The starting design was a nanobody sitting against the helices and a neighbouring loop and strand of its target, a PadR N-terminal domain-containing transcription regulator from Eubacteriales. All structures and binding outcomes here are computer predictions, not measurements.

Target sequence: MTLPLSAPMLDLLVLSVIAEEDAYGYQIGRIIKRASATMKDSALYPILKRLQENHFVETYDRQFQGRNRKYYTITDAGRQYLAELTEEWERYRTVVDDIVKGGNLS

Starting nanobody: EVQLVESGGGLVQPGGSLRLSCAASGFTFSVYWMSWVRQAPGKGLEWVATISVSGRSTDYVDSVKGRFTISRDNAKKSLYLQMNSLRAEDTAVYYCAALIKTRDGTTLEILYRGQGTLVTVSS

Computed backbone of the complex, before any changes:
Amino acid sequence: MTLPLSAPMLDLLVLSVIAEEDAYGYQIGRIIKRASATMKDSALYPILKRLQENHFVETYDRQFQGRNRKYYTITDAGRQYLAELTEEWERYRTVVDDIVKGGNLS
Amino acid sequence: EVQLVESGGGLVQPGGSLRLSCAASGFTFSVYWMSWVRQAPGKGLEWVATISVSGRSTDYVDSVKGRFTISRDNAKKSLYLQMNSLRAEDTAVYYCAALIKTRDGTTLEILYRGQGTLVTVSS
């Protein structure tokens, strides 16, 4: 059993992968499945499409070992969105740890 | 305001070591590729090392491979350069830089750069 990931958390994961290095869908999917083992390719591509439609990523074609691949690259707007998500994730992670571990209630 | 503040430079003998640090503020450090660049007296800016957002990917100019190590700590908003086996040719002002892709998307360029820290390698 795995905890479900919210849409903003999926955006965070997908953009983090792309910000590290331009990638095509299979590469992104392989990495994301480490956090969500039940994630299907059918769930990943709508996320990528929405990120592209919102101008957070762009695509280009590149030949790799004789195969034409659609690569995703993060835009300046995408990096700003990723920065926002990253800061919210850090705040969220701290609060969740405090509650789960019975820590500081102040 | 965006700030990148380098430290750790100084005078060192050939064969010696120095560790440069760069403290970042005013932007979200953890989402940018980072780099060290240097400028020797009377020369242009030379790329030295680059590190990816997570720190997993690094690259170096050939002249420093095996001697210099770039690293980052995203929690501390800090970039580092460990310089070992220093040579006279390493004498330069070293700058910390945040990188962004060029408009054409093919290369990286400096978005933010610090004021630099002087490294002098002399006997």

Residues are numbered sequentially along each chain, not by an antibody scheme. In the binder's first recognition loop, CDR1, Thr28, Val31 and Tyr32 lay against the target helix carrying Arg79, Leu82, Ala83 and Glu87, while Trp33 hydrogen-bonded to the target backbone at Ala19 and Glu20. CDR2 surrounded that same Glu20, with hydrogen bonds from Ser52, Ser54 and the Val53 backbone, and a salt bridge from Arg56. In CDR3, Ile100 rested on target Asp76, and Lys101 paired with target Asp22 and hydrogen-bonded to target Thr73. Each round mutated the best binder so far, called the parent sequence.

Round 1 tried Ser54→Arg, which was predicted to weaken binding. Serine had held target Glu20 through both backbone and hydroxyl; arginine kept the backbone bond but merely leaned its side chain on the glutamate. Binder Lys101 also lost target Thr73. Either loss may have contributed.

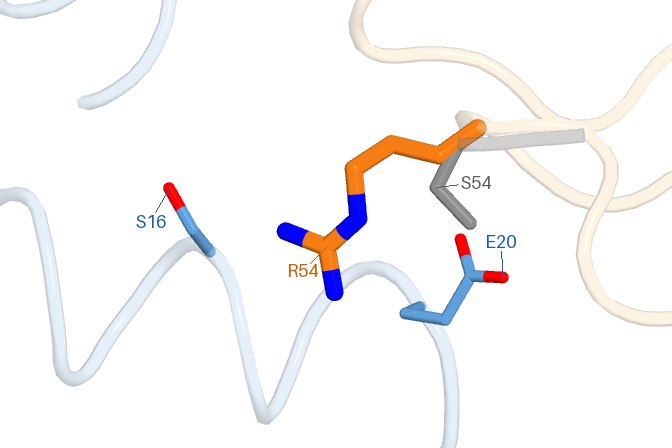
Ser54→Arg beside target Ser16 and Glu20, with the old side chain gray, the new one orange and target residues blue. Throughout, dashed lines are the polar contacts of just the one model drawn; only those that persist from model to model count as bonds in the text.

In round 2, Leu99→Ile + Asp104→Gly ranked about level with the parent sequence and was not kept. Neither position had steadily touched the target, and now Gly104 only grazed target Tyr60. Binder Arg103 gained a salt bridge to target Glu58 while Lys101 lost both its partners, so gains and losses may have cancelled.

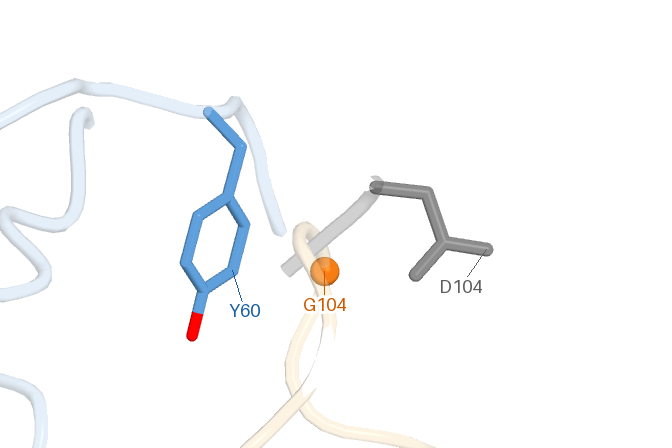
Asp104→Gly near target Tyr60, with the old binder laid onto the new pose.

Round 3 combined Val31→Glu + Tyr32→Trp + Ile100→Lys + Lys101→His and was predicted to bind far worse. All four original residues had touched the target, and the variant could not be placed reliably. A charge facing the nonpolar target Leu82 and Ala83 was a plausible problem, but no single mutation could be blamed.

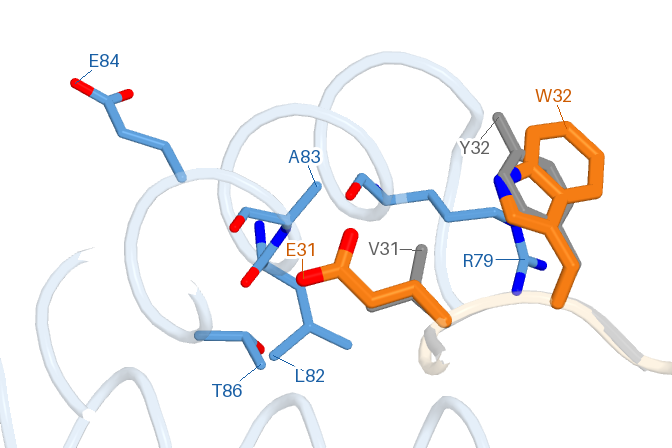
Val31→Glu + Tyr32→Trp laid onto the earlier pose, near target Arg79, Leu82 and Ala83.

Round 4, Val53→Leu + Ser57→Thr + Ile100→Ala + Leu108→Gly, ranked better and became the parent sequence. Leu53 retained the backbone bond to target Glu20, and its longer side chain settled against target Ala19 and Glu20. Thr57 stayed marginal, Gly108 stayed out of contact, Ala100 gave up target Asp76, and Lys101 released target Thr73. The added packing may have helped, though it was not tested alone.

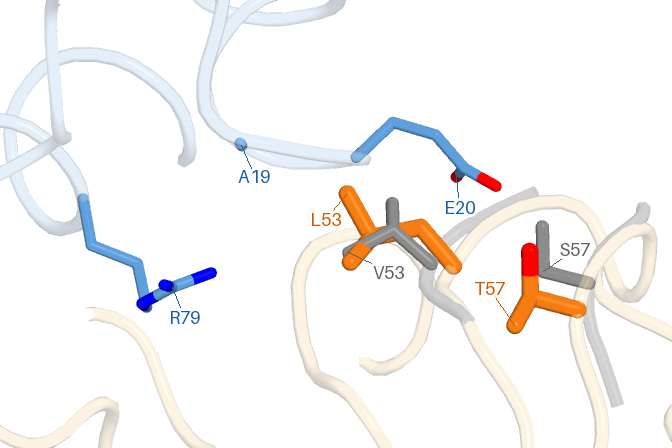
Val53→Leu + Ser57→Thr with target Ala19, Glu20 and Arg79.

Leu53→Pro + Ser54→Lys, in round 5, was predicted to be harmless but was not adopted. Proline, which has no backbone NH, lost the hydrogen bond to target Glu20. Lysine replaced the hydroxyl bond with packing against target Ser16 and Glu20, and binder Arg56 added a backbone bond to that glutamate, perhaps compensating.

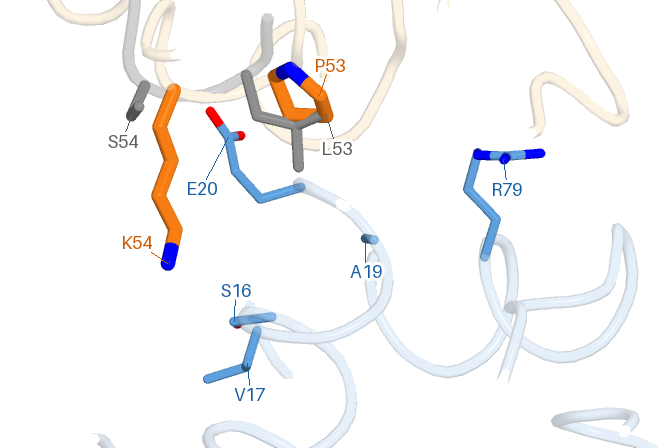
Leu53→Pro + Ser54→Lys beside target Ser16, Ala19 and Glu20.

Round 6 tried Leu53→Pro + Ser54→Lys + Lys101→Gly + Glu109→Asn, leaving predicted binding about unchanged and the parent sequence in place. The pose shifted, with Pro53 and Lys54 still against target Glu20. Position 101 exchanged its salt bridge to target Asp22 for a backbone bond to target Arg79, while position 109 remained out of contact.

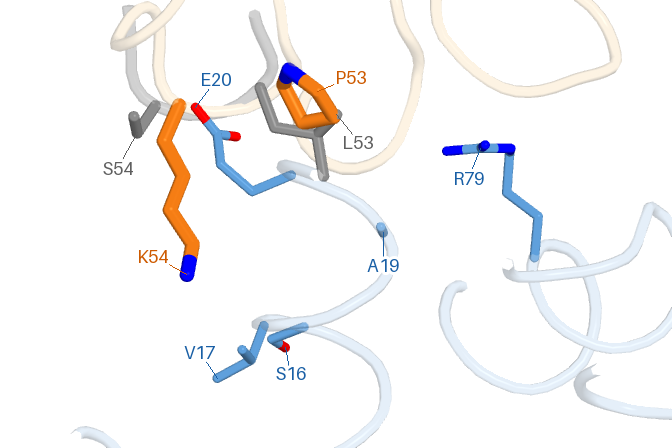
Leu53→Pro + Ser54→Lys among target Ser16, Val17, Ala19, Glu20 and Arg79.

Round 7 applied Ser54→Arg to the current parent sequence, and it ranked far worse. This time arginine replaced the hydroxyl bond with a salt bridge to target Glu20. The contacts did not explain so large a drop, but they showed that pairing opposite charges need not improve a prediction.

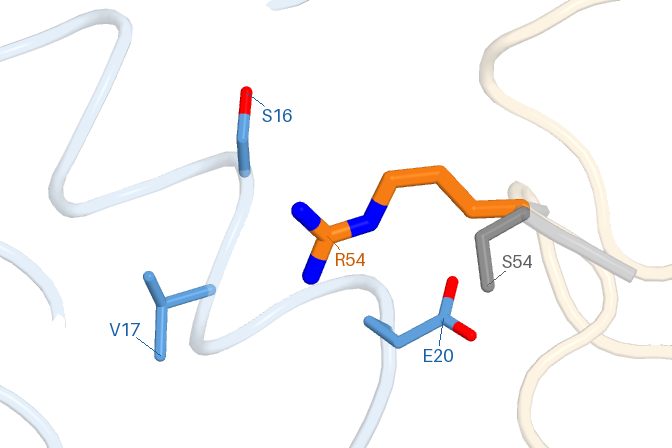
Ser54→Arg near target Ser16, Val17 and Glu20.

With Ser54→His in round 8, the nanobody was predicted to bind worse. Histidine kept the backbone bond and lay against target Glu20, and binder Arg56 gained a backbone bond there. The ring was apparently a poor substitute for the small hydroxyl.

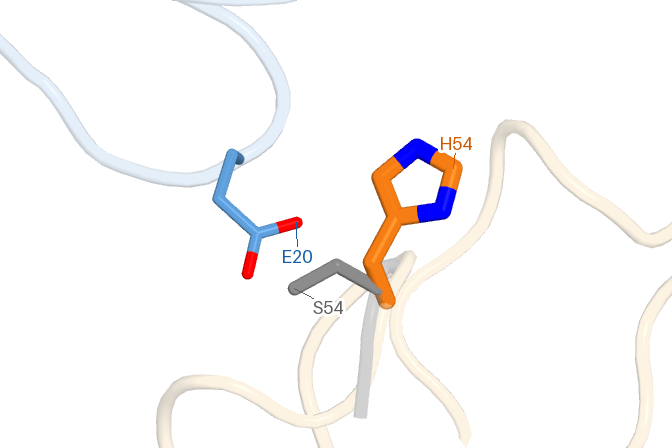
Ser54→His next to target Glu20.

Round 9 introduced Leu53→Thr + Asp104→Gly, which was predicted to strengthen binding and was carried forward. Threonine traded leucine's packing for a side-chain hydrogen bond to target Glu20, keeping the backbone bond. Gly104 formed a backbone bond to target Asp22, and binder Arg103 came to rest on target Tyr60. An extra donor and one fewer negative charge both plausibly suited this acidic surface, though their shares could not be separated.

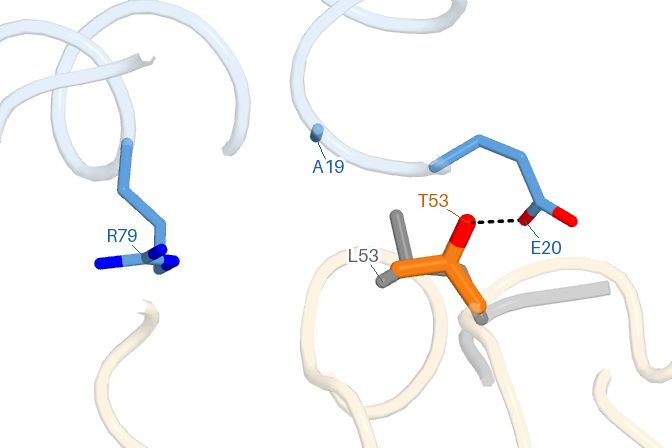
Leu53→Thr with target Ala19, Glu20 and Arg79.

In round 10, Val31→Ile + Tyr32→Ser ranked far worse. Val31 had nestled against target Arg79, Leu82 and Ala83, with Tyr32 also on that arginine; the variant had no dependable pose. Losing the aromatic ring, crowding the helix, or both may have been responsible.

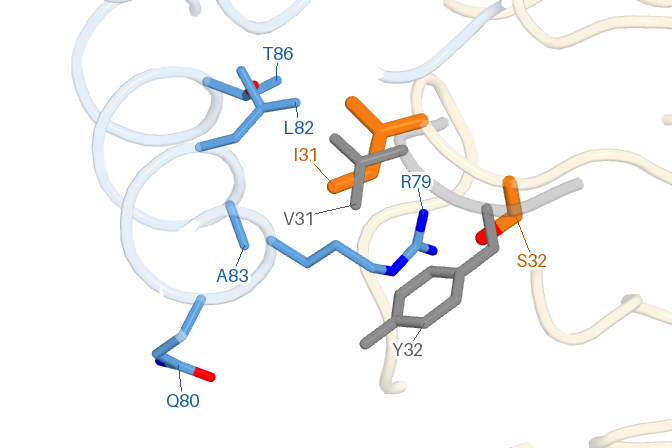
Val31→Ile + Tyr32→Ser by target Arg79, Leu82 and Ala83.

Round 11 placed Ser54→Arg beside the new Thr53 and was predicted to be harmful. Besides the serine's hydroxyl bond, target Glu20 lost both hydrogen bonds from binder Thr53 and the salt bridge from Arg56. Despite some new contacts, the bulky arginine seemed to unsettle its neighbours.

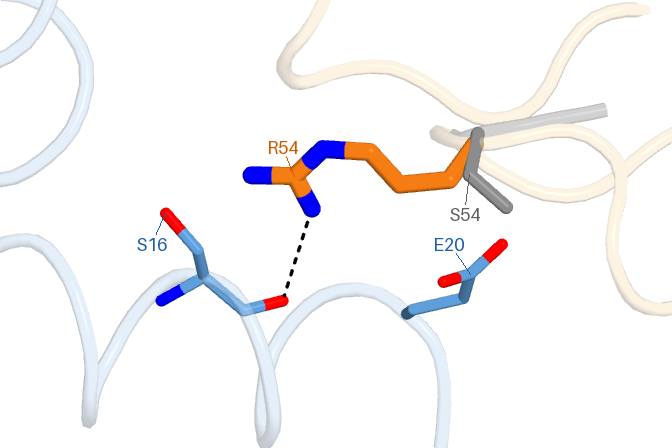
Ser54→Arg alongside target Ser16 and Glu20.

Ser54→Lys, in round 12, ranked about the same and was set aside. Lysine also lost the hydroxyl bond to target Glu20, and binder Arg56 swapped its salt bridge for a backbone bond, while Thr53 gained packing on target Ala19. Loss of the hydroxyl alone therefore could not explain the arginine and histidine results. Perhaps lysine's slender end fitted more easily than their broad, flat groups.

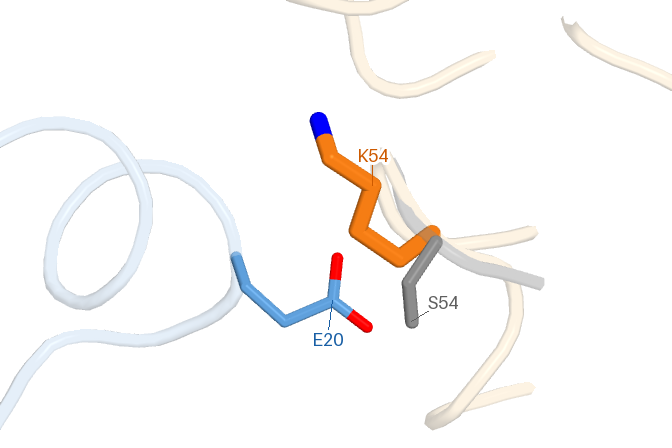
Ser54→Lys beside target Glu20.

Round 13 tested Lys101→Gly, which was predicted to be harmless but was not retained. The salt bridge to target Asp22 disappeared, and glycine only brushed target Arg79. That bridge probably contributed little overall, as is common when water competes for charged groups.

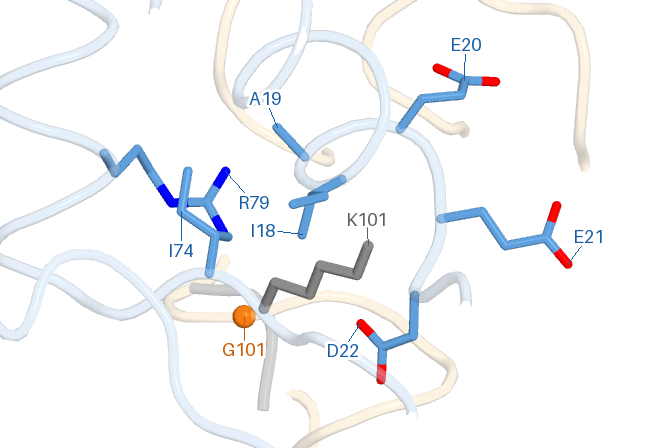
Lys101→Gly near target Glu21, Asp22 and Arg79.

Gly105→His made no appreciable difference to predicted binding in round 14, so the parent sequence stood. Neither residue held a lasting contact, but the pose moved. Binder Arg103 left target Tyr60 for a salt bridge with target Glu21, and Gly104 lost its bond to target Asp22, possibly an even trade.

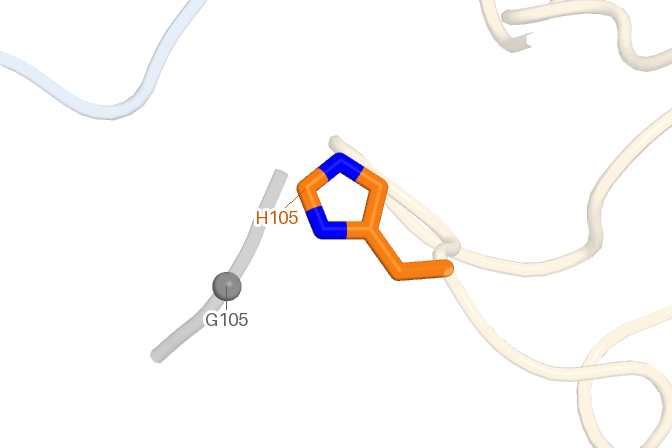
Gly105→His, with the old binder laid onto the new pose and no target residue close enough to draw.

Round 15 paired Lys101→His + Arg103→Leu and was predicted to weaken binding greatly. In a shifted pose, His101 lacked the salt bridge to target Asp22, Leu103 left target Tyr60, and Gly104 lost its backbone bond. Since glycine had been tolerated at 101, the likelier causes were losing Arg103 or introducing histidine.

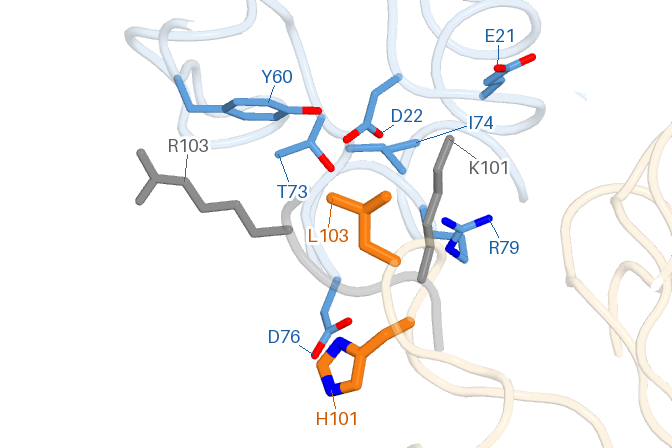
Lys101→His + Arg103→Leu with target Asp22, Tyr60, Asp76 and Arg79.

In round 16, Thr106→His ranked level with the parent sequence and was dropped. Neither side chain engaged the target steadily, consistent with a position outside the interface.

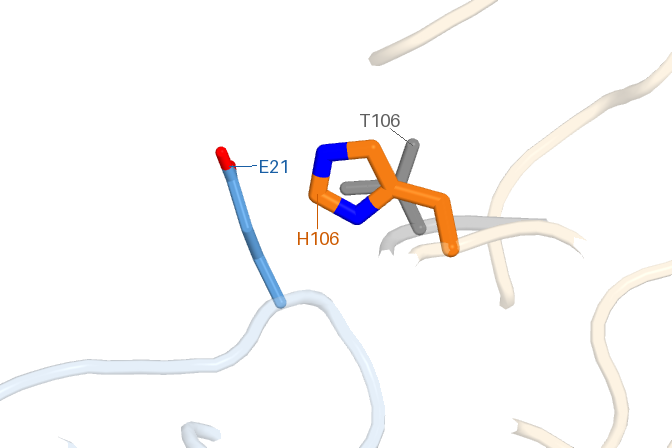
Thr106→His near target Glu21.

Round 17, Arg56→Lys + Ala100→Ser, was predicted to bind about as well and was not kept. Lys56 only skimmed target Glu20, where arginine had made a salt bridge, and position 100 remained peripheral. Binder Gly104 also lost its bond to target Asp22, suggesting that neither interaction was essential.

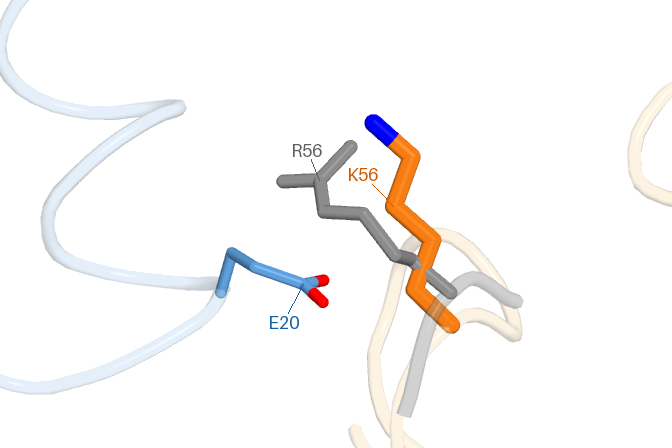
Arg56→Lys beside target Glu20.

Round 18 tried Leu99→Ile alone, which was predicted to be helpful and was kept. Neither residue made steady contact with the target, yet binder Thr53 gained packing on target Ala19, and Gly104 gained a backbone bond to target Tyr60. Isoleucine branches closer to the backbone and may have acted indirectly by adjusting the base of CDR3.

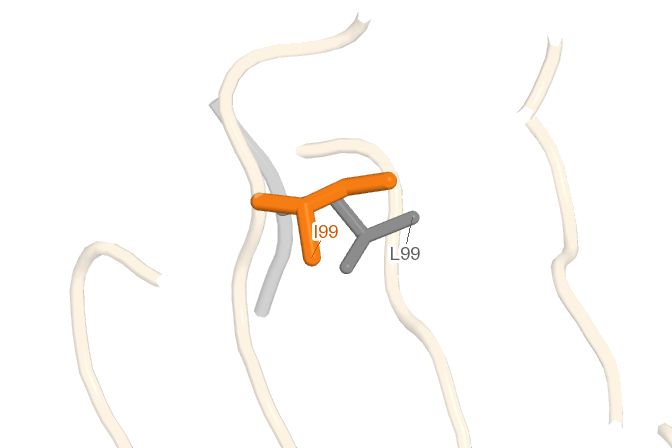
Leu99→Ile, with no target residue close enough to draw.

That variant was the best overall and was predicted to bind far better than the start. It carried Val53→Thr + Ser57→Thr + Leu99→Ile + Ile100→Ala + Asp104→Gly + Leu108→Gly. Two of these had made no difference as a pair in round 2, a hint that their value depended on the surrounding sequence.

Final nanobody: EVQLVESGGGLVQPGGSLRLSCAASGFTFSVYWMSWVRQAPGKGLEWVATISTSGRTTDYVDSVKGRFTISRDNAKKSLYLQMNSLRAEDTAVYYCAAIAKTRGGTTGEILYRGQGTLVTVSS

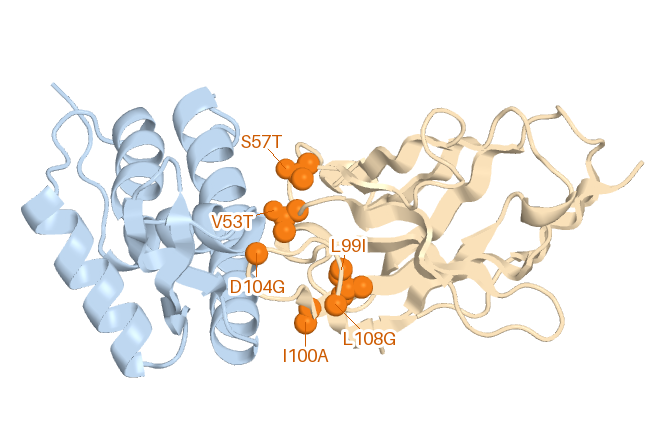
The final complex, with the target pale blue, the binder pale orange and side chains that differ from the start as orange spheres.

Against this target, the predictions favored a binder that ringed target Glu20 with hydrogen-bond donors: Trp33 for the target backbone, and the small hydroxyl residues Ser52, Thr53 and Ser54. They also favored keeping Thr28, a compact nonpolar Val31 and an aromatic Tyr32 against the target helix from Arg79 to Glu87. In CDR3, the preferred arrangement had Ile99 at the base, the long, positive Arg103 reaching target Glu58, Tyr60 and Thr73, and Gly104 offering its backbone to target Asp22 and Tyr60. The salt bridges from binder Arg56 and Lys101 appeared dispensable, and positions 105 and 106 tolerated histidine. The predictions argued against arginine or histidine at binder position 54, even with an acidic partner nearby, against replacing Val31 and Tyr32 together, and against combining histidine at 101 with leucine at 103.